Client: My target is a GIY-YIG domain-containing protein from Pseudomonadota: MWHLYLLECKGGAYYAGITNNLDARFKAHLDGKGAKFTRANPPLKVLVSKQYANRSEASIAEAQLKRLPRSEKLAFFER

My starting binder is a nanobody: QWQLVESGGGLVQAGGSLRLSCTASGFSIRPSGMGWYRQTAGNEREWVAFINTRGGTNYADSVKGRFTISRDNAKNTVYLQMNSLKPEDTAVYYCAAIRVSSGVLETYWGQGTPVTVSS

Predicted starting complex, target first:
């Protein structure tokens, strides 16, 4: 089971990613081991996550989400 | 229960220094990211500084080079050393603890400590 997730980081910035383990991934972000962006922009809140059947489907959704402007990213998860 | 208590605020002249402390009770700060925020009347809370669980730090541009965040996990306390204070640093300062819980990030807030910087 794979998840697409959206974080709110410092300054209101959004970070999107995929994982098969939400708790471990979010801990990695808090530890400064998650991503270059979240090391520089610490995560503050999980805005939303959505399950996908496999990594391939989650990756496709991630790419679609990352192409959207900030104002449309939350609505993506309603689709 | 779980509490964060800030201390060290007060009145100081411009150019002066203050050291804020935030001590947790009821939980360990060790697995938490720790942050400082500040708020003036009628405005949203502004992020100031963050320290991750491994000691890595980040600062708002307005305070870089003047403020230093640190943590002492053995004392369950996070600090904000504020140097070269300016009148625009006047605010209520809040401590925050951020940790993972069941697929989300939870944030715990302190009650705040007021800082006034006079010219």
């Amino acid at each position: 089971m794979w998840h697409l997730y959206l974080l709110e980081c410092k300054g209101g910035a959004y970070y999107a990613g995929i994982t098969n383990n939400l708790d471990a991934r979010f801990k990695a972000h808090l530890d400064g081991k998650g991503a270059k962006f979240t090391r520089a922009n610490p995560p503050l809140k999980v805005l939303v996550s959505k399950q996908y059947a496999n990594r391939s489907e989650a990756s496709i959704a991630e790419a679609q989400l990352k192409r959207l402007p900030r104002s449309e990213k939350l609505a993506f998860f309603e689709r | 229960q779980w509490q964060l208590v800030e201390s060290g605020g007060g009145l100081v002249q411009a150019g002066g220094s203050l050291r804020l402390s935030c001590t947790a009770s009821g939980f360990s700060i060790r697995p938490s990211g720790m942050g400082w925020y500040r708020q003036t009347a009628g405005n949203e809370r502004e992020w100031v500084a963050f320290i991750n669980t491994r000691g890595g730090t980040n600062y708002a541009d307005s305070v870089k080079g003047r403020f230093t965040i640190s943590r002492d996990n053995a004392k369950n306390t996070v600090y904000l050393q504020m140097n070269s204070l300016k009148p625009e640093d006047t605010a209520v300062y809040y401590c925050a603890a951020i940790r993972v819980s069941s697929g989300v990030l939870e944030t715990y807030w302190g009650q705040g400590t007021p800082v006034t910087v006079s010219s």

Where do they meet?

Consultant: The site spans the target's helical residues Asp23, Phe26, Lys27, Leu30 and Asp31, its loop residues Lys33, Pro42 and Pro43, and its strand residues Lys10 and Leu44 to Val46. The nanobody mainly uses CDR2 and CDR3. Numbering is sequential along each chain, and residues are the nanobody's unless I assign them to the target. Every structure and outcome here is computed by a predictive model, with nothing measured in a lab.

Client: Is this binder improved by Ser102→Gly?

Consultant: It appears not; predicted binding is about the same. This CDR3 residue only grazes target Asp23 as either serine or glycine, so its hydroxyl seems to add little. The starting design remains the current lead.

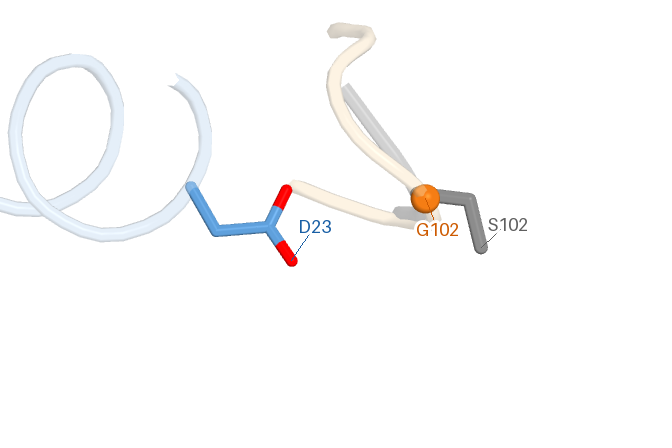
Ser102→Gly beside target Asp23, with the old side chain in gray, the new residue in orange and the target in blue. Throughout, dashed lines are the polar contacts of just the one model drawn; the text counts only contacts that most of the models share.

Client: Would Ile98→Phe, Ser102→Asp and Gly103→Ala together be considered affinity-maturing?

Consultant: No, they erode predicted affinity. In the lead's CDR3, Ile98 rests against target Leu44 and the Gly103 backbone hydrogen-bonds to target Asp23. The mutant cannot be placed reliably, so its contacts are unknown, and no single mutation can be blamed.

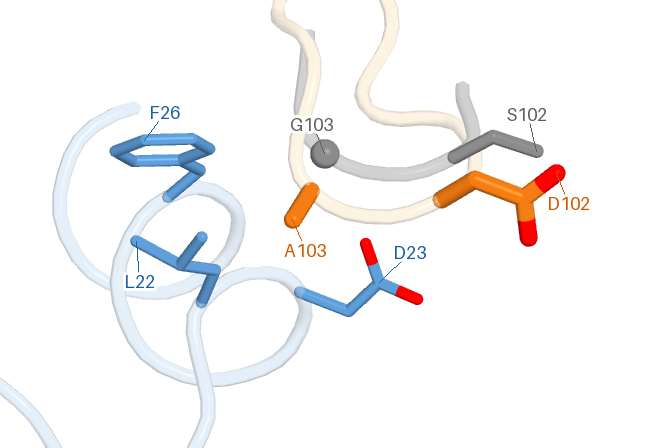
Gly103→Ala and Ser102→Asp near target Leu22, Asp23 and Phe26.

Client: Does combining Asn52→Asp, Gly103→Arg and Leu105→Tyr hurt binding?

Consultant: Yes, it hurts modelled binding, and the complex becomes uncertain. Asn52 in CDR2 lies against target Asp31, where a second acid could be repelled, while the larger CDR3 side chains might crowd the interface. This mutant cannot separate those possibilities.

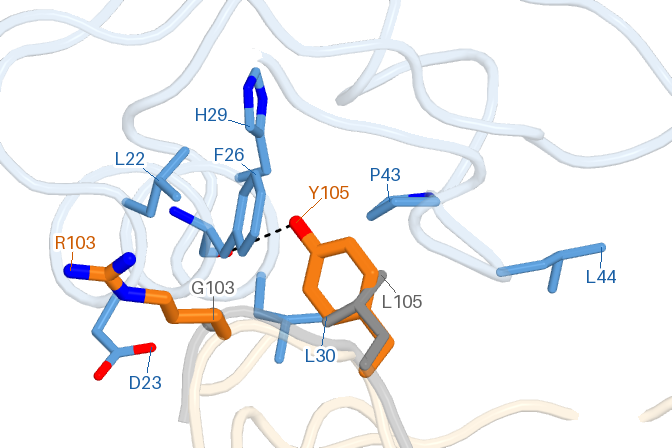
Leu105→Tyr and Gly103→Arg near target Asp23, Phe26, Leu30 and Pro43.

Client: True or false: relative to the current lead, Leu105→Val would favor binding.

Consultant: False; it is predicted to disfavor binding. Leu105 nestles among target Leu30, Pro43, Lys45 and Val46, whereas the valine mutant has no dependable placement. Valine is also hydrophobic, but it is shorter and branches nearer the backbone, so it probably cannot fill the same space.

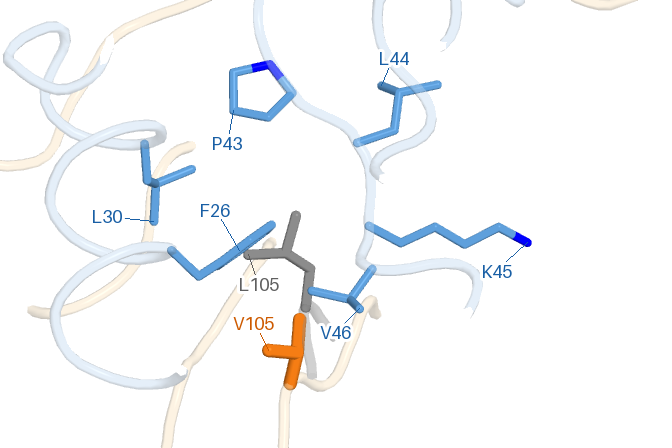
Leu105→Val among target Leu30, Pro43, Lys45 and Val46.

Client: After Phe50→Tyr, Arg54→Tyr and Val100→Ile, does binding go down?

Consultant: No, it stays level in the prediction. In CDR2, Tyr50 adds a hydrogen bond to the backbone of target Leu30, and Tyr54 removes a positive charge beside target Lys33. In CDR3, Ile100 extends its packing to target Leu30. Further hydrogen bonds appear elsewhere, though Asn58 loses touch with target Pro42. These apparent gains don't explain the flat result, and the lead is unchanged.

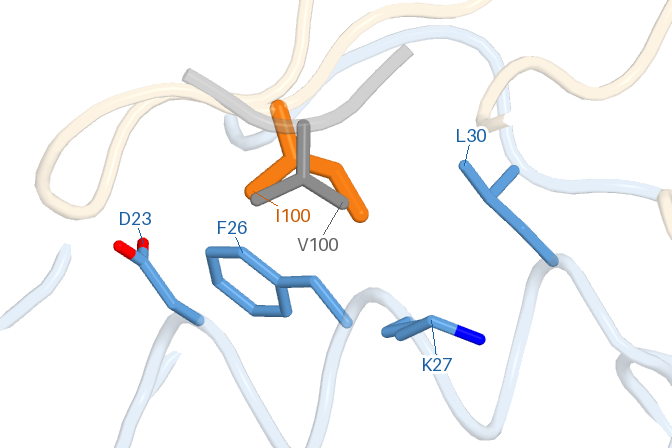
Val100→Ile against target Asp23, Phe26, Lys27 and Leu30.

Client: Following Val100→Pro, how does the binder compare with the current lead?

Consultant: It is predicted to bind better and becomes the current lead. Proline keeps valine's contacts with target Asp23 and Lys27 but trades target Phe26 for Leu30. Phe50 also reaches that leucine, and the Ser102 backbone gains a hydrogen bond to target Asp23. Proline's ring restricts the backbone, which may hold CDR3 in a suitable shape.

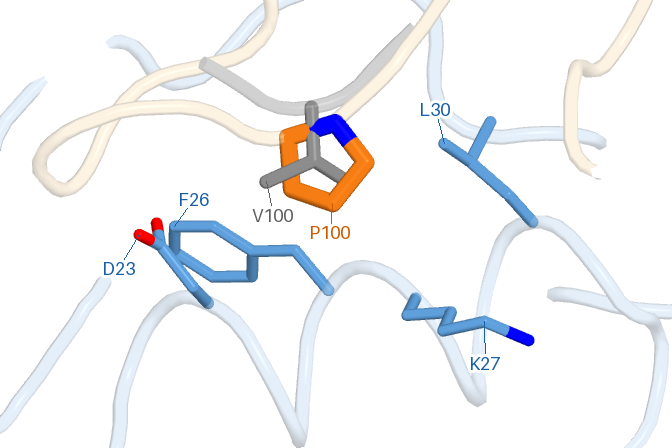
Val100→Pro against target Asp23, Phe26, Lys27 and Leu30.

Client: Is this lead improved by Arg99→Phe, Ser102→Asp and Val104→Trp?

Consultant: It appears not; computed binding hardly moves, so the lead stays. Position 99 still only brushes target Leu30, while Trp104 makes firmer contact with target Val46. Asp102 keeps the backbone hydrogen bond to target Asp23 but brings a like charge close to it. The effects may cancel, or each may be small.

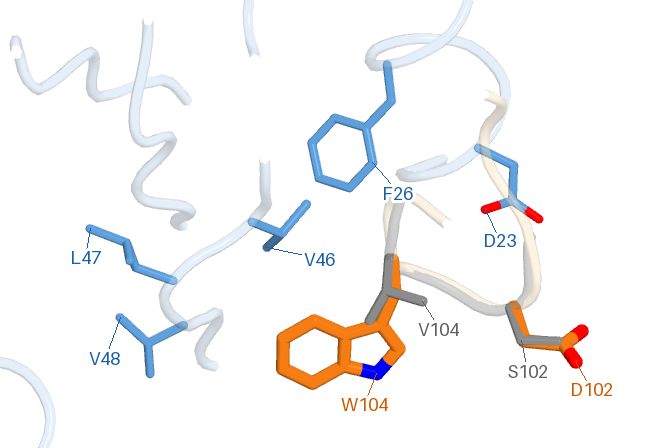
Val104→Trp and Ser102→Asp near target Asp23, Phe26 and Val46.

Client: Would Gly103→Leu count as an affinity-maturing change?

Consultant: No, it sharply erodes predicted affinity. Gly103 brings its backbone close enough to hydrogen-bond with target Asp23, and with leucine no convincing complex forms. There may be no room for a side chain, or the loop may need backbone angles that glycine adopts most easily.

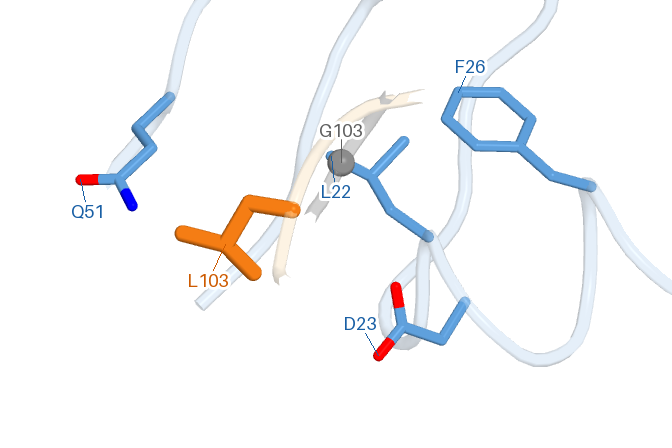
Gly103→Leu near target Leu22, Asp23 and Phe26.

Client: Does Gly103→Tyr hurt binding?

Consultant: Yes, it badly hurts predicted binding. The nanobody's position is again unresolved, so I cannot say whether the hydrogen bond to target Asp23 survives. An aromatic side chain fares as poorly as an aliphatic one, which suggests that the trouble is bulk or loop geometry.

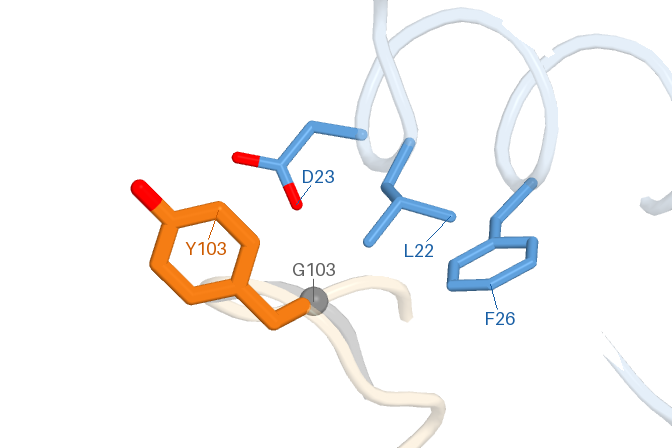
Gly103→Tyr near target Leu22, Asp23 and Phe26.

Client: True or false: Gly33→Met would favor binding over the current lead.

Consultant: True, by prediction, and this mutant becomes the current lead. Gly33 in CDR1 has no consistent target contact, whereas methionine reaches target Leu30 and Pro42. Its flexible, nonpolar chain plausibly fills a gap over that hydrophobic patch. Nearby, Phe50 shifts from those target residues to target Leu44, which Leu105 now also meets, and Asn58 loses a hydrogen bond to the backbone of target Ala40.

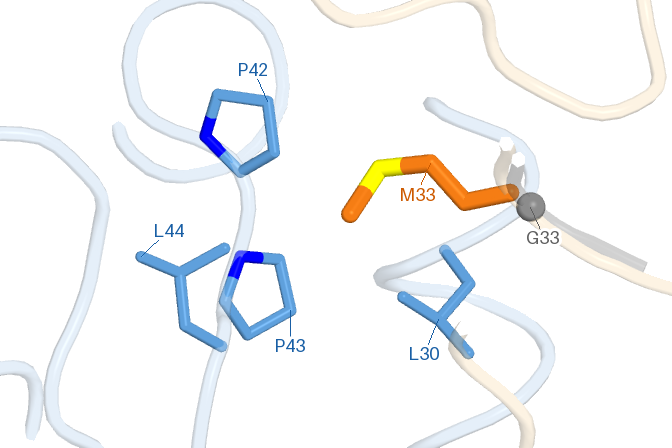
Gly33→Met beside target Leu30, Pro42, Pro43 and Leu44.

Client: After Val104→Thr, does binding drop?

Consultant: No, it is expected to stay level, and the lead keeps valine. Both residues merely skim target Asp23, Phe26 and Val46, so a polar group of similar size probably costs little here. Elsewhere, Phe50 regains target Pro42 while Leu105 loses target Leu44.

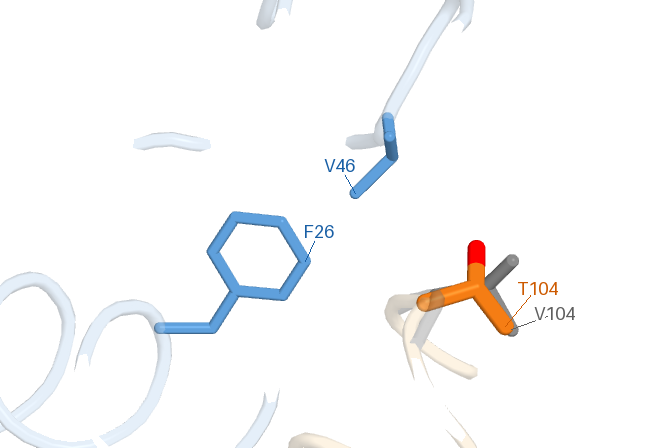
Val104→Thr near target Phe26 and Val46.

Client: Following Ser101→Pro, how does the binder compare?

Consultant: It is predicted to bind far worse than the lead. Ser101 has only a glancing contact with target Asp23, so lost packing is an unlikely explanation, and the mutant offers no reliable structure to inspect. Proline may force a CDR3 bend that suits position 100 but not its neighbor.

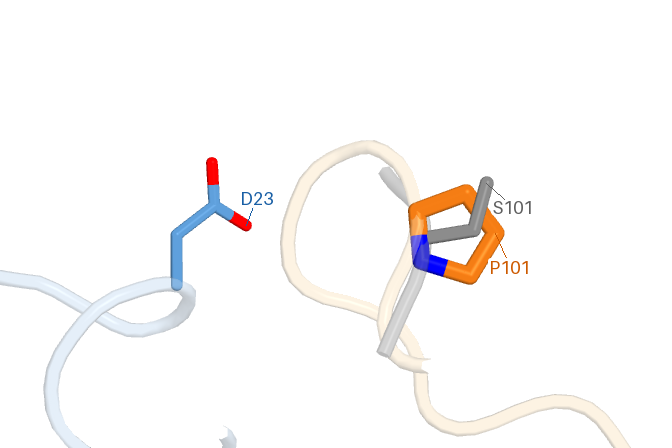
Ser101→Pro beside target Asp23.

Client: Is the binder improved by Arg54→Trp, Ile98→Met and Ser102→Ile?

Consultant: It appears not; modelled binding worsens greatly. In the lead, Arg54 lies against target Asp31 and Lys33, Ile98 lightly touches the patch around target Leu44, and the Ser102 backbone bonds to target Asp23. Any relief of charge repulsion at position 54 seems outweighed, but without a trustworthy arrangement the cause stays open.

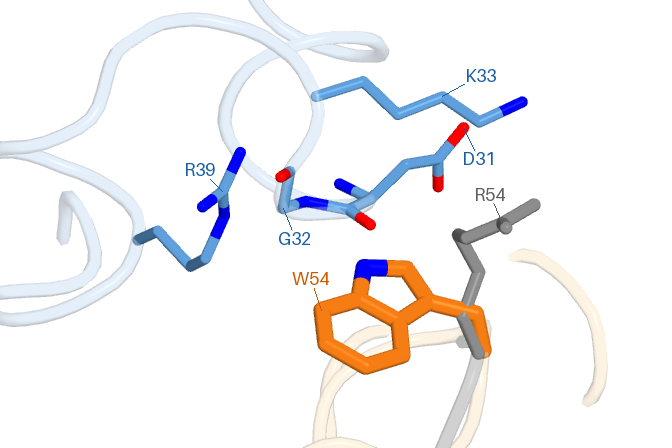
Arg54→Trp near target Asp31, Lys33 and Arg39, with the mutant overlaid on the lead's pose.

Client: Would Pro100→Val, Ser101→Gly and Val104→Asn together be affinity-maturing?

Consultant: Yes, they mature predicted affinity, and all three enter the current lead. Val100 contacts target Asp23, Phe26 and Lys27, where proline meets target Lys27 and Leu30. Positions 101 and 104 remain peripheral, and Ser102 loses its backbone hydrogen bond to target Asp23. Since proline beats valine in the starting background, the preference at 100 may depend on its surroundings. The contacts don't settle which mutation helps.

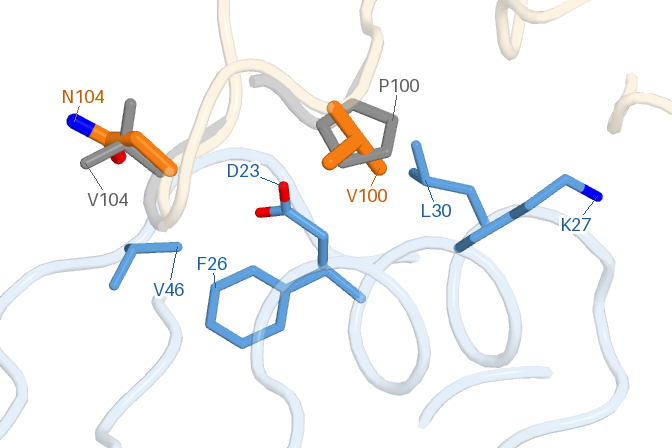
Pro100→Val and Val104→Asn near target Asp23, Phe26, Lys27, Leu30 and Val46.

Client: Do Asn52→Asp, Ile98→Leu and Gly101→Asp hurt binding?

Consultant: Yes, predicted binding suffers severely, with no clear docking position. The new acids replace residues near target Asp31 and Asp23, so repulsion is plausible. Leucine could also disturb the fit that Ile98 has against target Leu44, and these effects are not isolated.

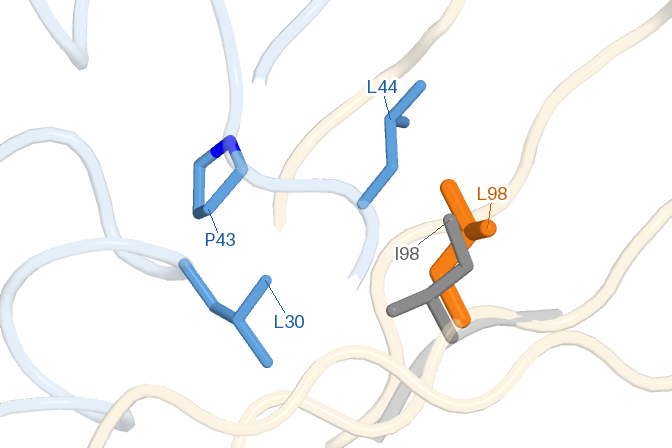
Ile98→Leu near target Leu30, Pro43 and Leu44, with the mutant overlaid on the lead's pose.

Client: True or false: relative to the current lead, Phe50→Asp would favor binding.

Consultant: False; it is predicted to disfavor binding strongly. Phe50 lies against target Lys10, Pro42 and Leu44. With aspartate, the nanobody sits differently, and Asp50 forms a salt bridge with target Lys27 while approaching the like-charged target Asp31. That ion pair apparently cannot replace the ring's broad nonpolar packing.

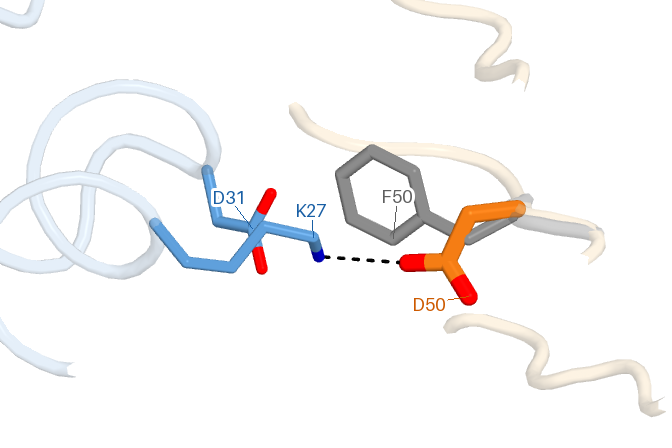
Phe50→Asp near target Lys27 and Asp31, with the lead overlaid on the mutant's pose.

Client: After Phe50→Tyr, Arg99→Gln and Gly103→Tyr, does binding go down?

Consultant: Yes, predicted binding falls steeply, and the interface cannot be modelled with confidence. Arg99 scarcely meets target Leu30, and Tyr50 is tolerated in an earlier combination. I suspect replacing Gly103 beside target Asp23, since Tyr103 alone is so damaging in an earlier lead.

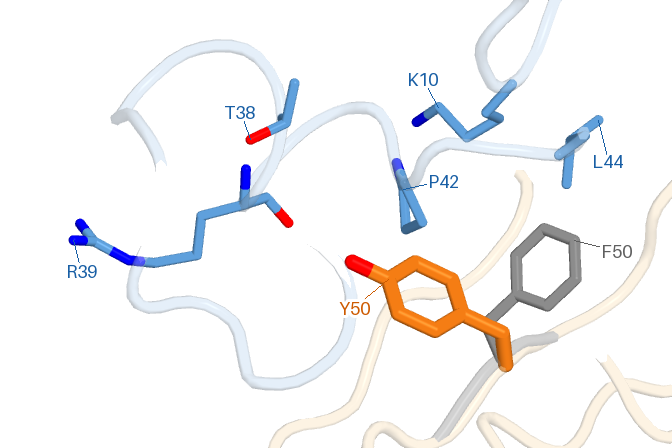
Phe50→Tyr near target Lys10, Pro42 and Leu44, with the mutant overlaid on the lead's pose.

Client: Following Met33→Ala, Val100→Pro and Asn104→Gly, how does the binder compare?

Consultant: It is expected to bind far worse than the lead. Ala33 loses target Pro42 and hardly reaches target Leu30. Pro100 meets that leucine in place of target Asp23, Phe26 and Lys27, while position 104 stays marginal. Phe50 loses target Leu44, although Thr107 bonds to that residue's backbone and Ile98 gains target Leu30. Thinner packing probably matters, but the mutations cannot be judged separately.

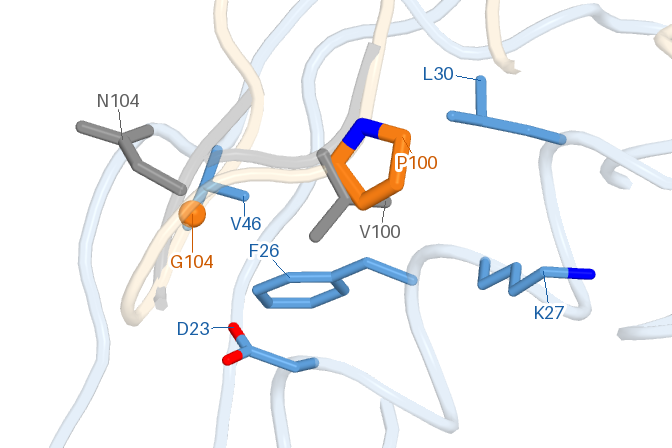
Val100→Pro and Asn104→Gly near target Asp23, Phe26, Lys27, Leu30 and Val46.

Client: Is the binder improved by Gly103→Asp, Asn104→Asp and Leu105→Lys?

Consultant: It appears not; computed binding is much worse, and no credible binding mode emerges. The acids would sit near target Asp23, and lysine would put a charge into Leu105's largely hydrophobic niche, beside target Lys45. Any of these, or simply losing glycine, could contribute.

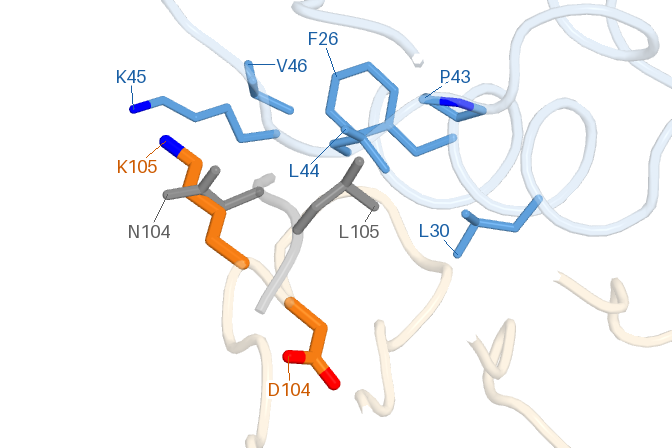
Leu105→Lys and Asn104→Asp near target Leu30, Pro43, Lys45 and Val46, with the mutant overlaid on the lead's pose.

Client: Which design ranks highest overall?

Consultant: The one that differs from the start by Gly33→Met, Ser101→Gly and Val104→Asn. It is predicted to bind far better than the start, with a confidently modelled interface.

Its sequence is: QWQLVESGGGLVQAGGSLRLSCTASGFSIRPSMMGWYRQTAGNEREWVAFINTRGGTNYADSVKGRFTISRDNAKNTVYLQMNSLKPEDTAVYYCAAIRVGSGNLETYWGQGTPVTVSS

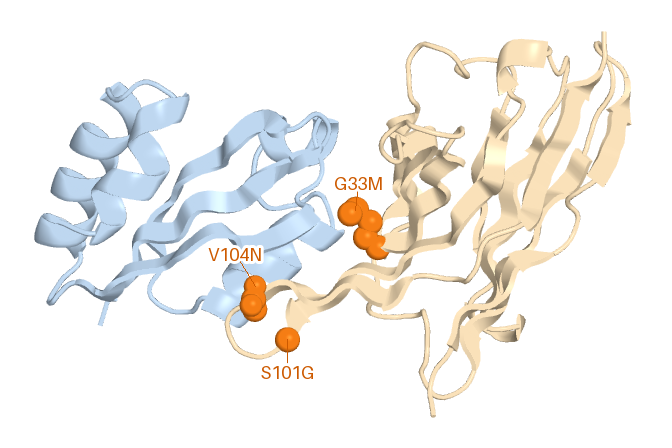
The whole complex, with the target in pale blue, the nanobody in pale orange and the positions that differ from the start as orange spheres.

Client: What does this target want from a binder?

Consultant: The predictions favor nonpolar coverage of target Leu30 and the target's Pro42 to Val46 stretch: a long hydrophobic side chain at nanobody position 33, an aromatic ring at 50 and leucine at 105. Ile98 packs there too, though it is never varied alone. Against the target helix, they favor compact valine or proline at 100, depending on context, and glycine at 103, with its backbone bonded to target Asp23. Asn52, Thr53 and Arg54 form a polar rim at target Asp31, while positions 102 and 104 tolerate more variety.

They disfavor bulk at 103, proline at 101, shortening 105 to valine and aspartate at 50. New acids near target Asp23 or Asp31 also deserve caution, although that evidence comes only from combined mutations, and Asp102 is tolerated in one mutant.